Target, YcfA family protein: MTKKLPRITASEIIKVLEQKGFKLARQSGSHKIYRNAKGLRVTVSFHSGKILHPKLLKSILNDADITVEELRKILKK
Starting nanobody: QVQLQESGGGLVQPGGSLRLSCAASGSTFDLWVTGWYRQTPGNQRELVATITDEGDTWYADSLKGRFTISRENAENTVYLQMNSLKPEDTAIYYCKYILEPSAFLNLHYWGQGTQVTVSS

Predicted starting complex, target first:
Amino acid sequence: MTKKLPRITASEIIKVLEQKGFKLARQSGSHKIYRNAKGLRVTVSFHSGKILHPKLLKSILNDADITVEELRKILKK
Amino acid sequence: QVQLQESGGGLVQPGGSLRLSCAASGSTFDLWVTGWYRQTPGNQRELVATITDEGDTWYADSLKGRFTISRENAENTVYLQMNSLKPEDTAIYYCKYILEPSAFLNLHYWGQGTQVTVSS
Repeated sequence: MTKKLPRITASEIIKVLEQKGFKLARQSGSHKIYRNAKGLRVTVSFHSGKILHPKLLKSILNDADITVEELRKILKK
Repeated sequence: QVQLQESGGGLVQPGGSLRLSCAASGSTFDLWVTGWYRQTPGNQRELVATITDEGDTWYADSLKGRFTISRENAENTVYLQMNSLKPEDTAIYYCKYILEPSAFLNLHYWGQGTQVTVSS
């Protein structure tokens, strides 16, 4: 059974990334670059209040090595 | 350009220890993260441990407690202390440096590898 991708904002995914050990390393305009100790690097385009496009959210999760199931558990959705 | 030289590999009995070194020559001012990978024949390189420019570390779960990564910034050298070695730790160990000079540029450098053999 396929798990449904949550509809969340950039602020919400950033909180998830921080919980997974990512820290803000650089910022260029609206682009925030998060890095973790494992050597993973994730770029988030921050636009306050907007729900992330599903393709962008999937890209962020893939780069962060986070499954949809892990995301749902962190969000309790 | 950065060049990496691994050393410290060799033959060791089970339960023994080795300390691998990875010395970098050239400029590493924008160093983000350094790591050790290992590779057995017929398999892809496996990430073993990392250390960031700020000193944060990460270890593969299967190796937790036996290996310790450290860095000596003054010498541009990263170490992997390997204790309680097992035959399954036999592999070629590679160091990798990742530099991030800008928000849009990552530079990846690999060493040539050093063989670790744990006799069965």
Every structure and every effect described here is computed from modelled interfaces; none is measured in an experiment.

What happens when the starting nanobody takes D56S and W58Y in CDR2 together with A103I and N106E in CDR3? The step is predicted to weaken binding, so the starting design remains the current lead. There, the binder's D56 forms a salt bridge with the target's K23, W58 packs against A37 and K38, A103 touches R26 and makes a backbone H-bond to R41, and N106 only grazes R41. The mutated version has no pose the model trusts. One likely factor is D56S, since serine has no charge to offer K23, but the four mutations can't be separated.

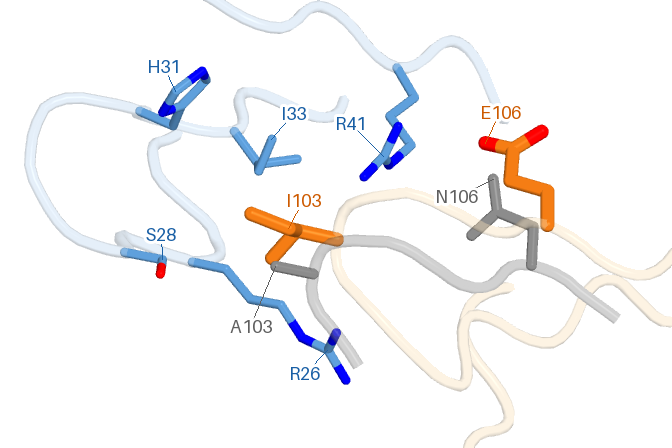
A103I and N106E near the target's R26, S28, H31, I33 and R41, with old side chains in gray, new ones in orange and the target in blue. In every panel, a dashed line is a polar contact in that particular model; the text goes by what most predictions agree on, which may be fewer bonds.

Can the CDR3 tip of the starting design accept P101V and S102A? The pair is predicted to be deleterious, and neither mutation is kept. P101 and S102 only brush the target's R26 to begin with, and V101 and A102 have no lasting contact at all. The binder also settles in a different pose. With so little contact lost directly, the contacts don't explain the result beyond that change of pose.

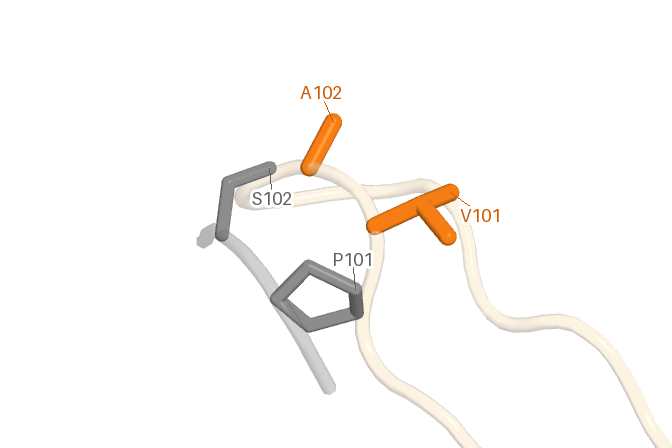
P101V and S102A, with the old binder laid onto the new pose; no target residue is close enough to be drawn.

What if CDR3 changes at two positions the first step also touched, this time with A103G and N106Q? This step is predicted to strengthen binding, and both mutations enter the current lead. G103 gives up the packing on the target's R26 but keeps its backbone H-bond to R41, while Q106 now packs on R41, which N106 hardly reached. Glutamine's longer side chain probably helps there. Around them, W32 gains A25, R26 and a backbone H-bond to R35 but leaves L40, L47 leaves K38, and E100 loses its backbone H-bond to R26. Which mutation matters more is unresolved.

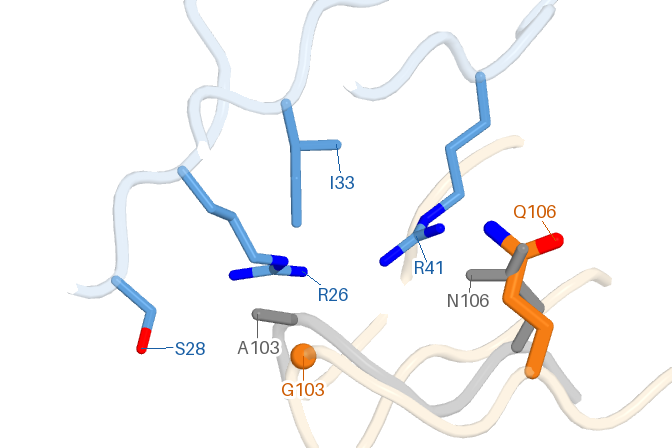
A103G and N106Q near the target's R26, S28, I33 and R41.

How does the current lead respond to two conservative CDR2 mutations, T52S and D56E? Badly: they are predicted to destabilize the complex strongly, and the lead stays as it is. T52 had packed on the target's R35 and A37, and D56 had held a salt bridge with K23; S52 and E56 keep no steady contact. The pose shifts, costing W32 its contacts with A25 and R26 and its backbone H-bond to R35. New packing by Y37 on D65, Q44 on T67 and L47 on K38 doesn't make up for this. E56 is still acidic, so charge alone can't account for the loss.

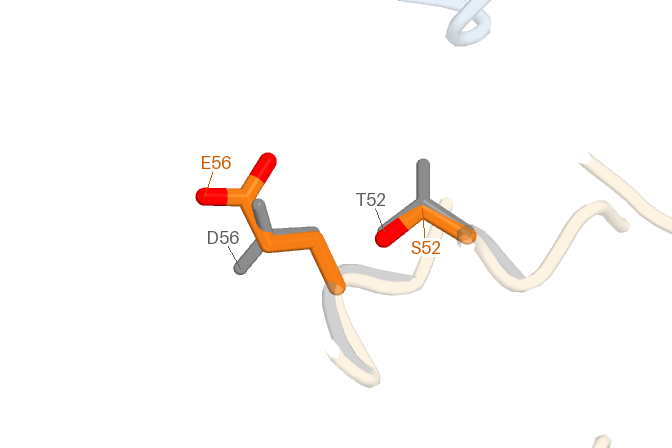
T52S and D56E, with the old binder laid onto the new pose; no target residue is close enough to be drawn.

Does adding T50S in CDR2 and G103S in CDR3 change the picture? It is predicted to weaken binding, so the current lead keeps T50 and G103. S50 retains the side-chain H-bond to the backbone of the target's A37 but no longer packs on K38, perhaps because serine lacks threonine's methyl group. S103 still makes its backbone H-bond to R41. Elsewhere W32 swaps A25, R26 and the R35 H-bond for L40, while L47 regains K38 and E100 regains its backbone H-bond to R26.

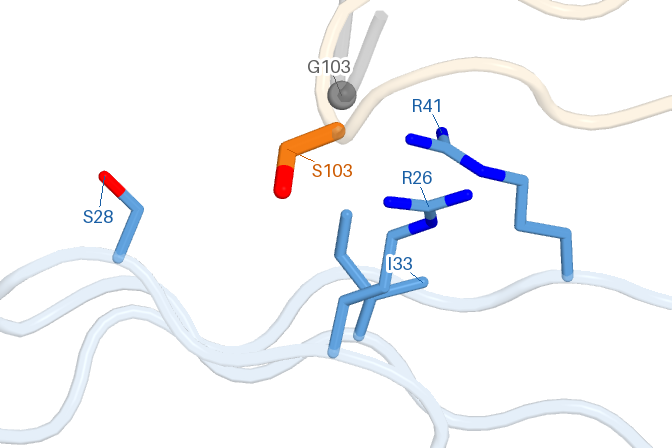
G103S near the target's R26, S28, I33 and R41.

What follows from D30N, W32R and V33L in CDR1 combined with L105R in CDR3? The step is predicted to be beneficial, and all four mutations join the current lead. W32 had packed broadly on the target's A25, R26, R35, G39 and R41. R32 packs only on R41 and keeps a side-chain H-bond to the backbone of G39, with its positive charge close to those of R35 and R41. L33 packs on G39 as V33 did; positions 30 and 105 have no steady contact before or after. The pose shifts: T50 and T52 lose contacts, while L47 reaches K38 and Y37 both packs on and H-bonds to D65. That new polar contact may offset the crowding of like charges, though no single mutation can be credited.

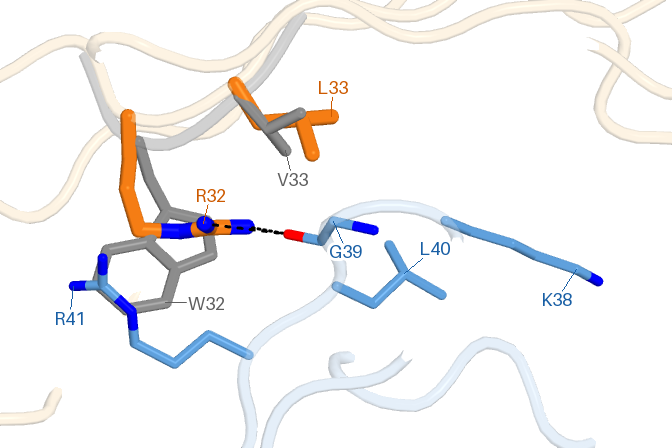
W32R and V33L near the target's K38, G39, L40 and R41, with the old binder laid onto the new pose.

Can the new lead take R32Y in CDR1 along with E100Y, F104S and H108N in CDR3? The complex is predicted to be strongly destabilized, and none of the four is kept. Y32 does well on paper, with H-bonds to R35 and the backbone of G39 and packing on G39 and R41. In CDR3, however, Y100 packs on R41 without E100's salt bridge, S104 keeps T43 but loses H31 and I33, and N108 merely grazes D63, where H108 had an H-bond and also packed on N62. The loss of charge at 100 and of bulk at 104 probably both hurt.

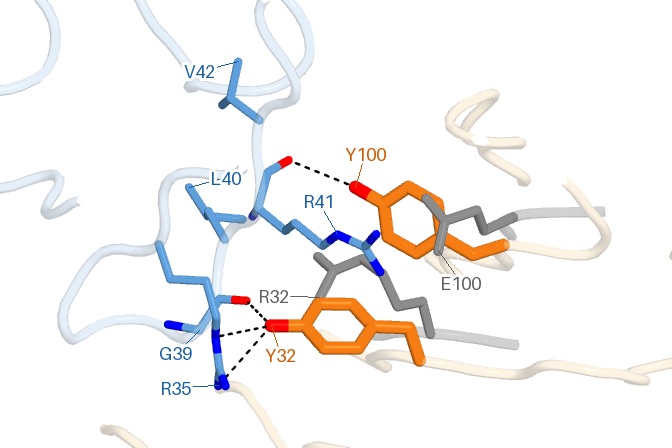
R32Y and E100Y near the target's R35, G39, L40, R41 and V42.

What if only R32S and H108L are made? Predicted binding is again much weaker, and the current lead is unchanged. S32 H-bonds to the target's R35 but gives up G39 and R41, and L108 touches nothing steadily. Leucine can't form the side-chain H-bond that H108 makes to D63, a plausible part of the cost. The pose shifts as well: L33 leaves G39 and Y37 leaves D65, while T50 and T52 gain A37 and E54 gains a salt bridge with K23.

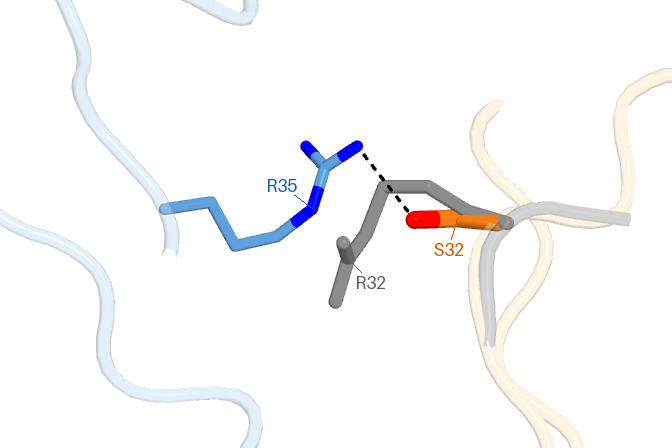
R32S near the target's R35, with the old binder laid onto the new pose.

How does R32N fare alongside T52D and E54I in CDR2 and I98V in CDR3? The combination is predicted to be highly deleterious, and the lead stands. Of the four original residues, only R32 has firm contacts, with the target's G39 and R41; T52, E54 and I98 just skim R35, G39 or L40. No reliable pose emerges for the variant, so the contacts can't show which mutation is at fault.

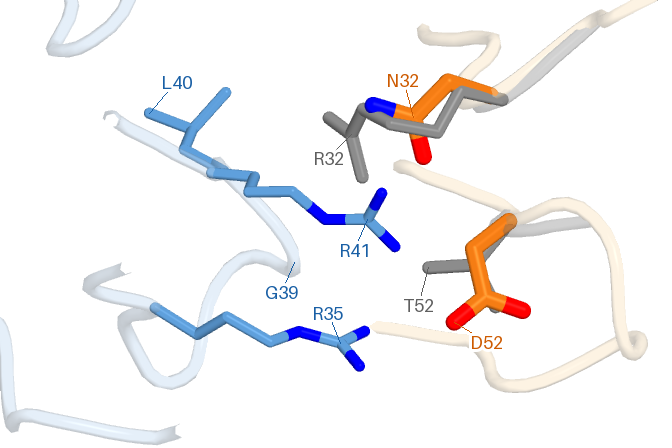
R32N and T52D near the target's R35, G39, L40 and R41, with the variant laid onto the earlier design's pose.

What does the current lead do with R32L, T50I, W58R and E100N, spread over all three CDRs? It loses a great deal of predicted binding, and it is kept without them. The lead's T50 H-bonds through its side chain to the backbone of the target's K38, W58 packs on A37 and K38, and E100 pairs with R41. Isoleucine can't make that side-chain H-bond, arginine puts a positive charge by K38, and asparagine has no charge for R41. Any of these could contribute, but the variant's pose is too uncertain to tell.

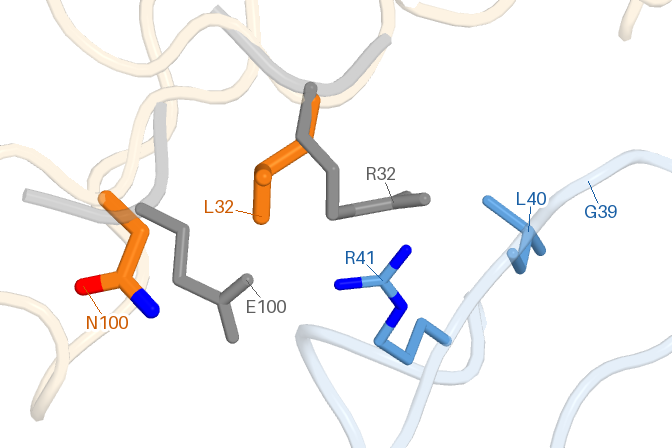
R32L and E100N near the target's G39, L40 and R41, with the variant laid onto the earlier design's pose.

Is R32L any different when it comes with L33N, E54L and I98F? The answer is another strongly destabilized complex by prediction, and no mutation is adopted. L33 packs on the target's G39, and a polar asparagine is probably a poorer fit for that nonpolar contact. E54 and I98 make only passing contact, with R35 and L40. As the model settles on no dependable pose, the blame can't be divided.

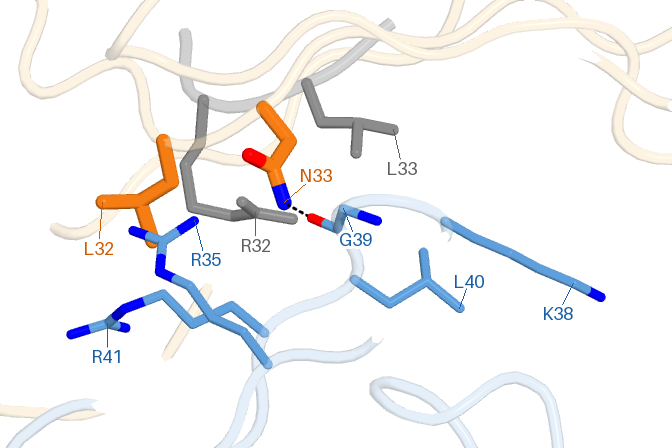
L33N and R32L near the target's R35, K38, G39, L40 and R41.

What happens when CDR1 alone changes, through R32W and T34M? The pair is predicted to weaken binding severely, so R32 and T34 stay. W32 packs on the target's R35 and G39, but R32's H-bond to the G39 backbone and its packing on R41 are gone. M34, like T34, has no steady contact. The pose shifts, and L33 loses G39 while Y37 loses D65; T50 and T52 reach A37, and D56 forms a salt bridge with K23. Tryptophan's bulk may favor this other pose, which resembles gains and losses seen with R32S.

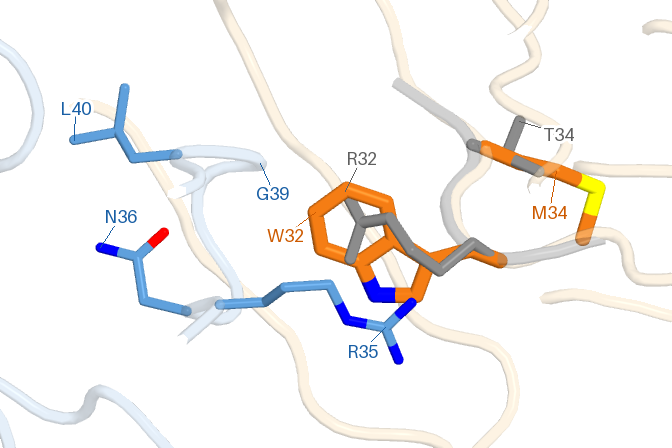
R32W and T34M near the target's R35, N36, G39 and L40, with the old binder laid onto the new pose.

Could R32Q and L33F in CDR1 work with T50D and T52I in CDR2? They are predicted to be strongly deleterious together, and the current lead is retained. At stake are R32's contacts with the target's G39 and R41, L33's packing on G39 and T50's side-chain H-bond to the backbone of K38; T52 hardly matters by contact. No convincing pose is found for the variant, and the contacts leave the cause open.

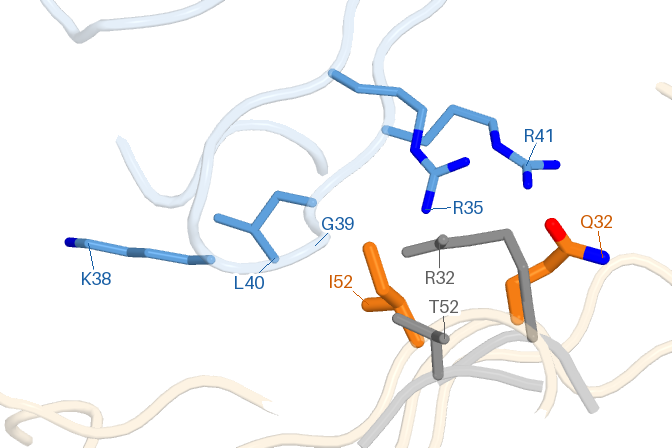
R32Q and T52I near the target's R35, K38, G39, L40 and R41, with the variant laid onto the earlier design's pose.

What do two aromatic mutations, E54W in CDR2 and H108Y in CDR3, bring? They bring a large predicted loss of binding, and neither is carried forward. Y108 looks like a good replacement: it packs on the target's N62 and D63 and keeps the H-bond to D63. W54 finds no steady contact. Meanwhile R32 loses both G39 and R41, and Q106 stops packing on D63. Tryptophan's bulk at 54 may disturb the neighborhood, but the pair can't be untangled.

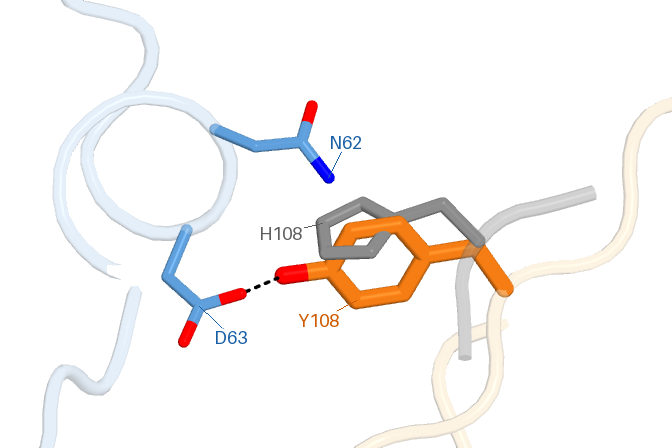
H108Y near the target's N62 and D63.

How does trimming two nonpolar contacts, with L33A in CDR1 and W58Y in CDR2, affect the current lead? It is predicted to destabilize the complex, though less drastically than the previous step, and L33 and W58 remain. A33 only skims the target's G39, and Y58 holds K38 but loses A37. Smaller side chains covering less of the target are the likely reason.

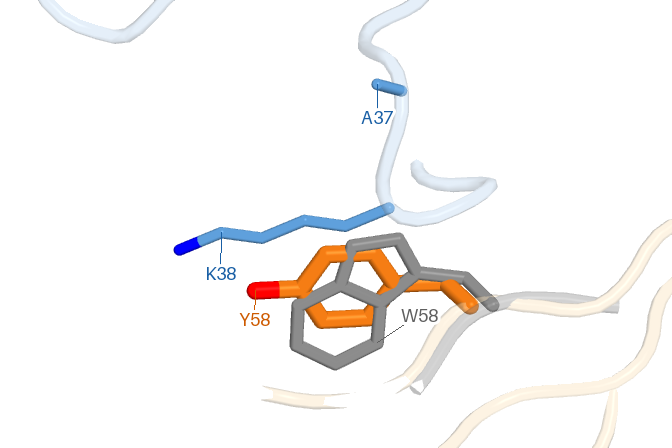
W58Y near the target's A37 and K38.

What if L33P and T52I are joined by F104V and Q106N in CDR3? Predicted binding falls sharply, and the lead is untouched. F104 packs on the target's H31, I33 and T43, while Q106 H-bonds through its side chain to the backbone of R41 and also H-bonds to and packs on D63. Valine is smaller than phenylalanine and asparagine shorter than glutamine, so both may reach less well. With no credible pose to inspect, that remains a guess.

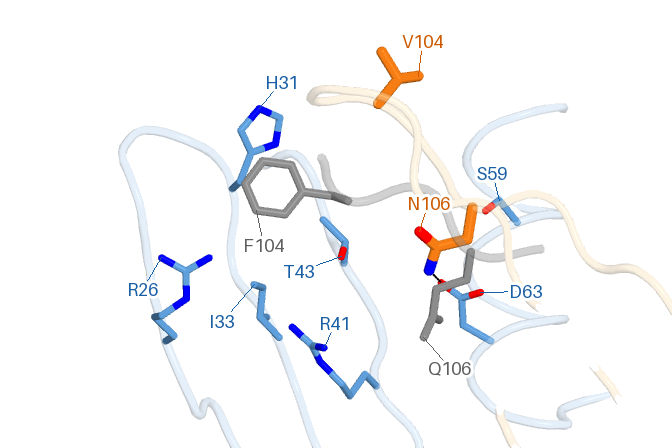
Q106N and F104V near the target's R26, H31, I33, R41, T43, S59 and D63.

Does the current lead tolerate T50P and T52S in CDR2 with I98L and E100R in CDR3? By prediction it does not: the step is severely deleterious and is dropped. E100R stands out, because it replaces the acidic partner of the target's R41 with another positive charge, so repulsion probably takes the place of a salt bridge. T50P also removes the side chain that H-bonds to the K38 backbone. The pose isn't dependable, and the shares of blame stay unknown.

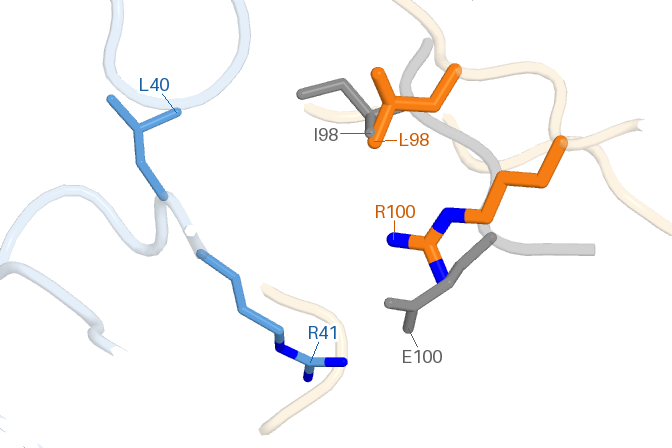
E100R and I98L near the target's L40 and R41, with the variant laid onto the earlier design's pose.

What becomes of CDR3 when F104H and H108Y are made together? The complex is predicted to be much less stable, and the lead keeps F104 and H108. H104 just grazes the target's R41 and T43, having lost the packing on H31 and I33. Y108 keeps D63, by H-bond and packing, but not N62; Q106 no longer packs on D63, and Q44 gains T67. Histidine is smaller and more polar than phenylalanine, which probably suits this nonpolar contact less well.

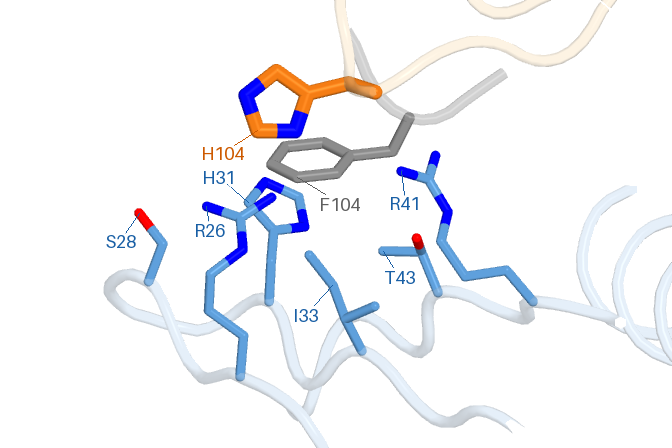
F104H near the target's R26, S28, H31, I33, R41 and T43.

And what do T52S and E54Y do in CDR2? They are predicted to be neutral, and the current lead stays as it is. T52 and E54 only skim the target's R35 and G39, and S52 and Y54 make no steady contact, so there is little to lose.

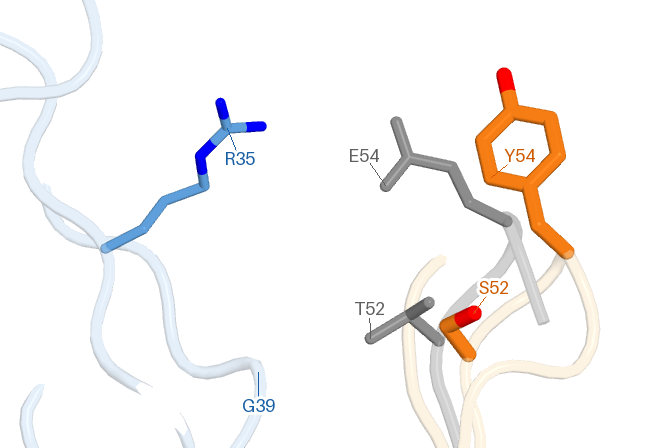
T52S and E54Y near the target's R35 and G39.

Which design comes out best overall? It is the starting nanobody with D30N, W32R, V33L, A103G, L105R and N106Q, and it is predicted to bind far more strongly than the start, with moderate confidence in its interface.
Best design: QVQLQESGGGLVQPGGSLRLSCAASGSTFNLRLTGWYRQTPGNQRELVATITDEGDTWYADSLKGRFTISRENAENTVYLQMNSLKPEDTAIYYCKYILEPSGFRQLHYWGQGTQVTVSS

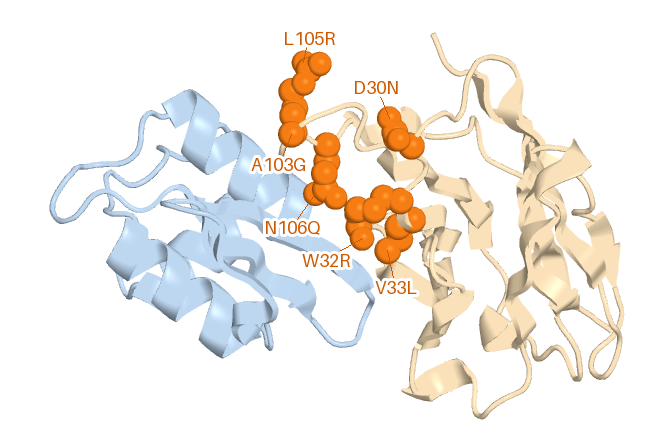
The whole final complex, with the target in pale blue, the binder in pale orange and the side chains that differ from the start as orange spheres.

What, then, does this target want from a binder? The predictions favor a acidic side chain at binder position 100, facing the target's R41: tyrosine, asparagine and arginine there all come with large losses, though always beside other mutations. They favor a large aromatic at 104 for H31, I33 and T43, since serine, valine and histidine all accompany poor results. W58 suits A37 and K38 better than the tyrosine or arginine tried, and a medium-sized nonpolar residue, leucine, suits position 33 against G39.

Near D63, glutamine at 106 and histidine at 108 look best. Tyrosine at 108 keeps the D63 contact, yet both steps containing it fail by prediction. Y37 on D65, L47 on K38 and T50 on the K38 backbone complete the interface; the first two are never mutated. Position 32 is harder to read: arginine belongs to the best design despite sitting near R35 and R41, and every replacement tried in that lead comes with a large loss, but never alone.

What is best avoided is a positive charge at 100, small side chains at 33 and 104, and the loss of polar partners for D63. Positions 52 and 54 appear more forgiving in the final pose, at least to T52S with E54Y. Good contacts at one residue don't rescue a variant whose other contacts fall away.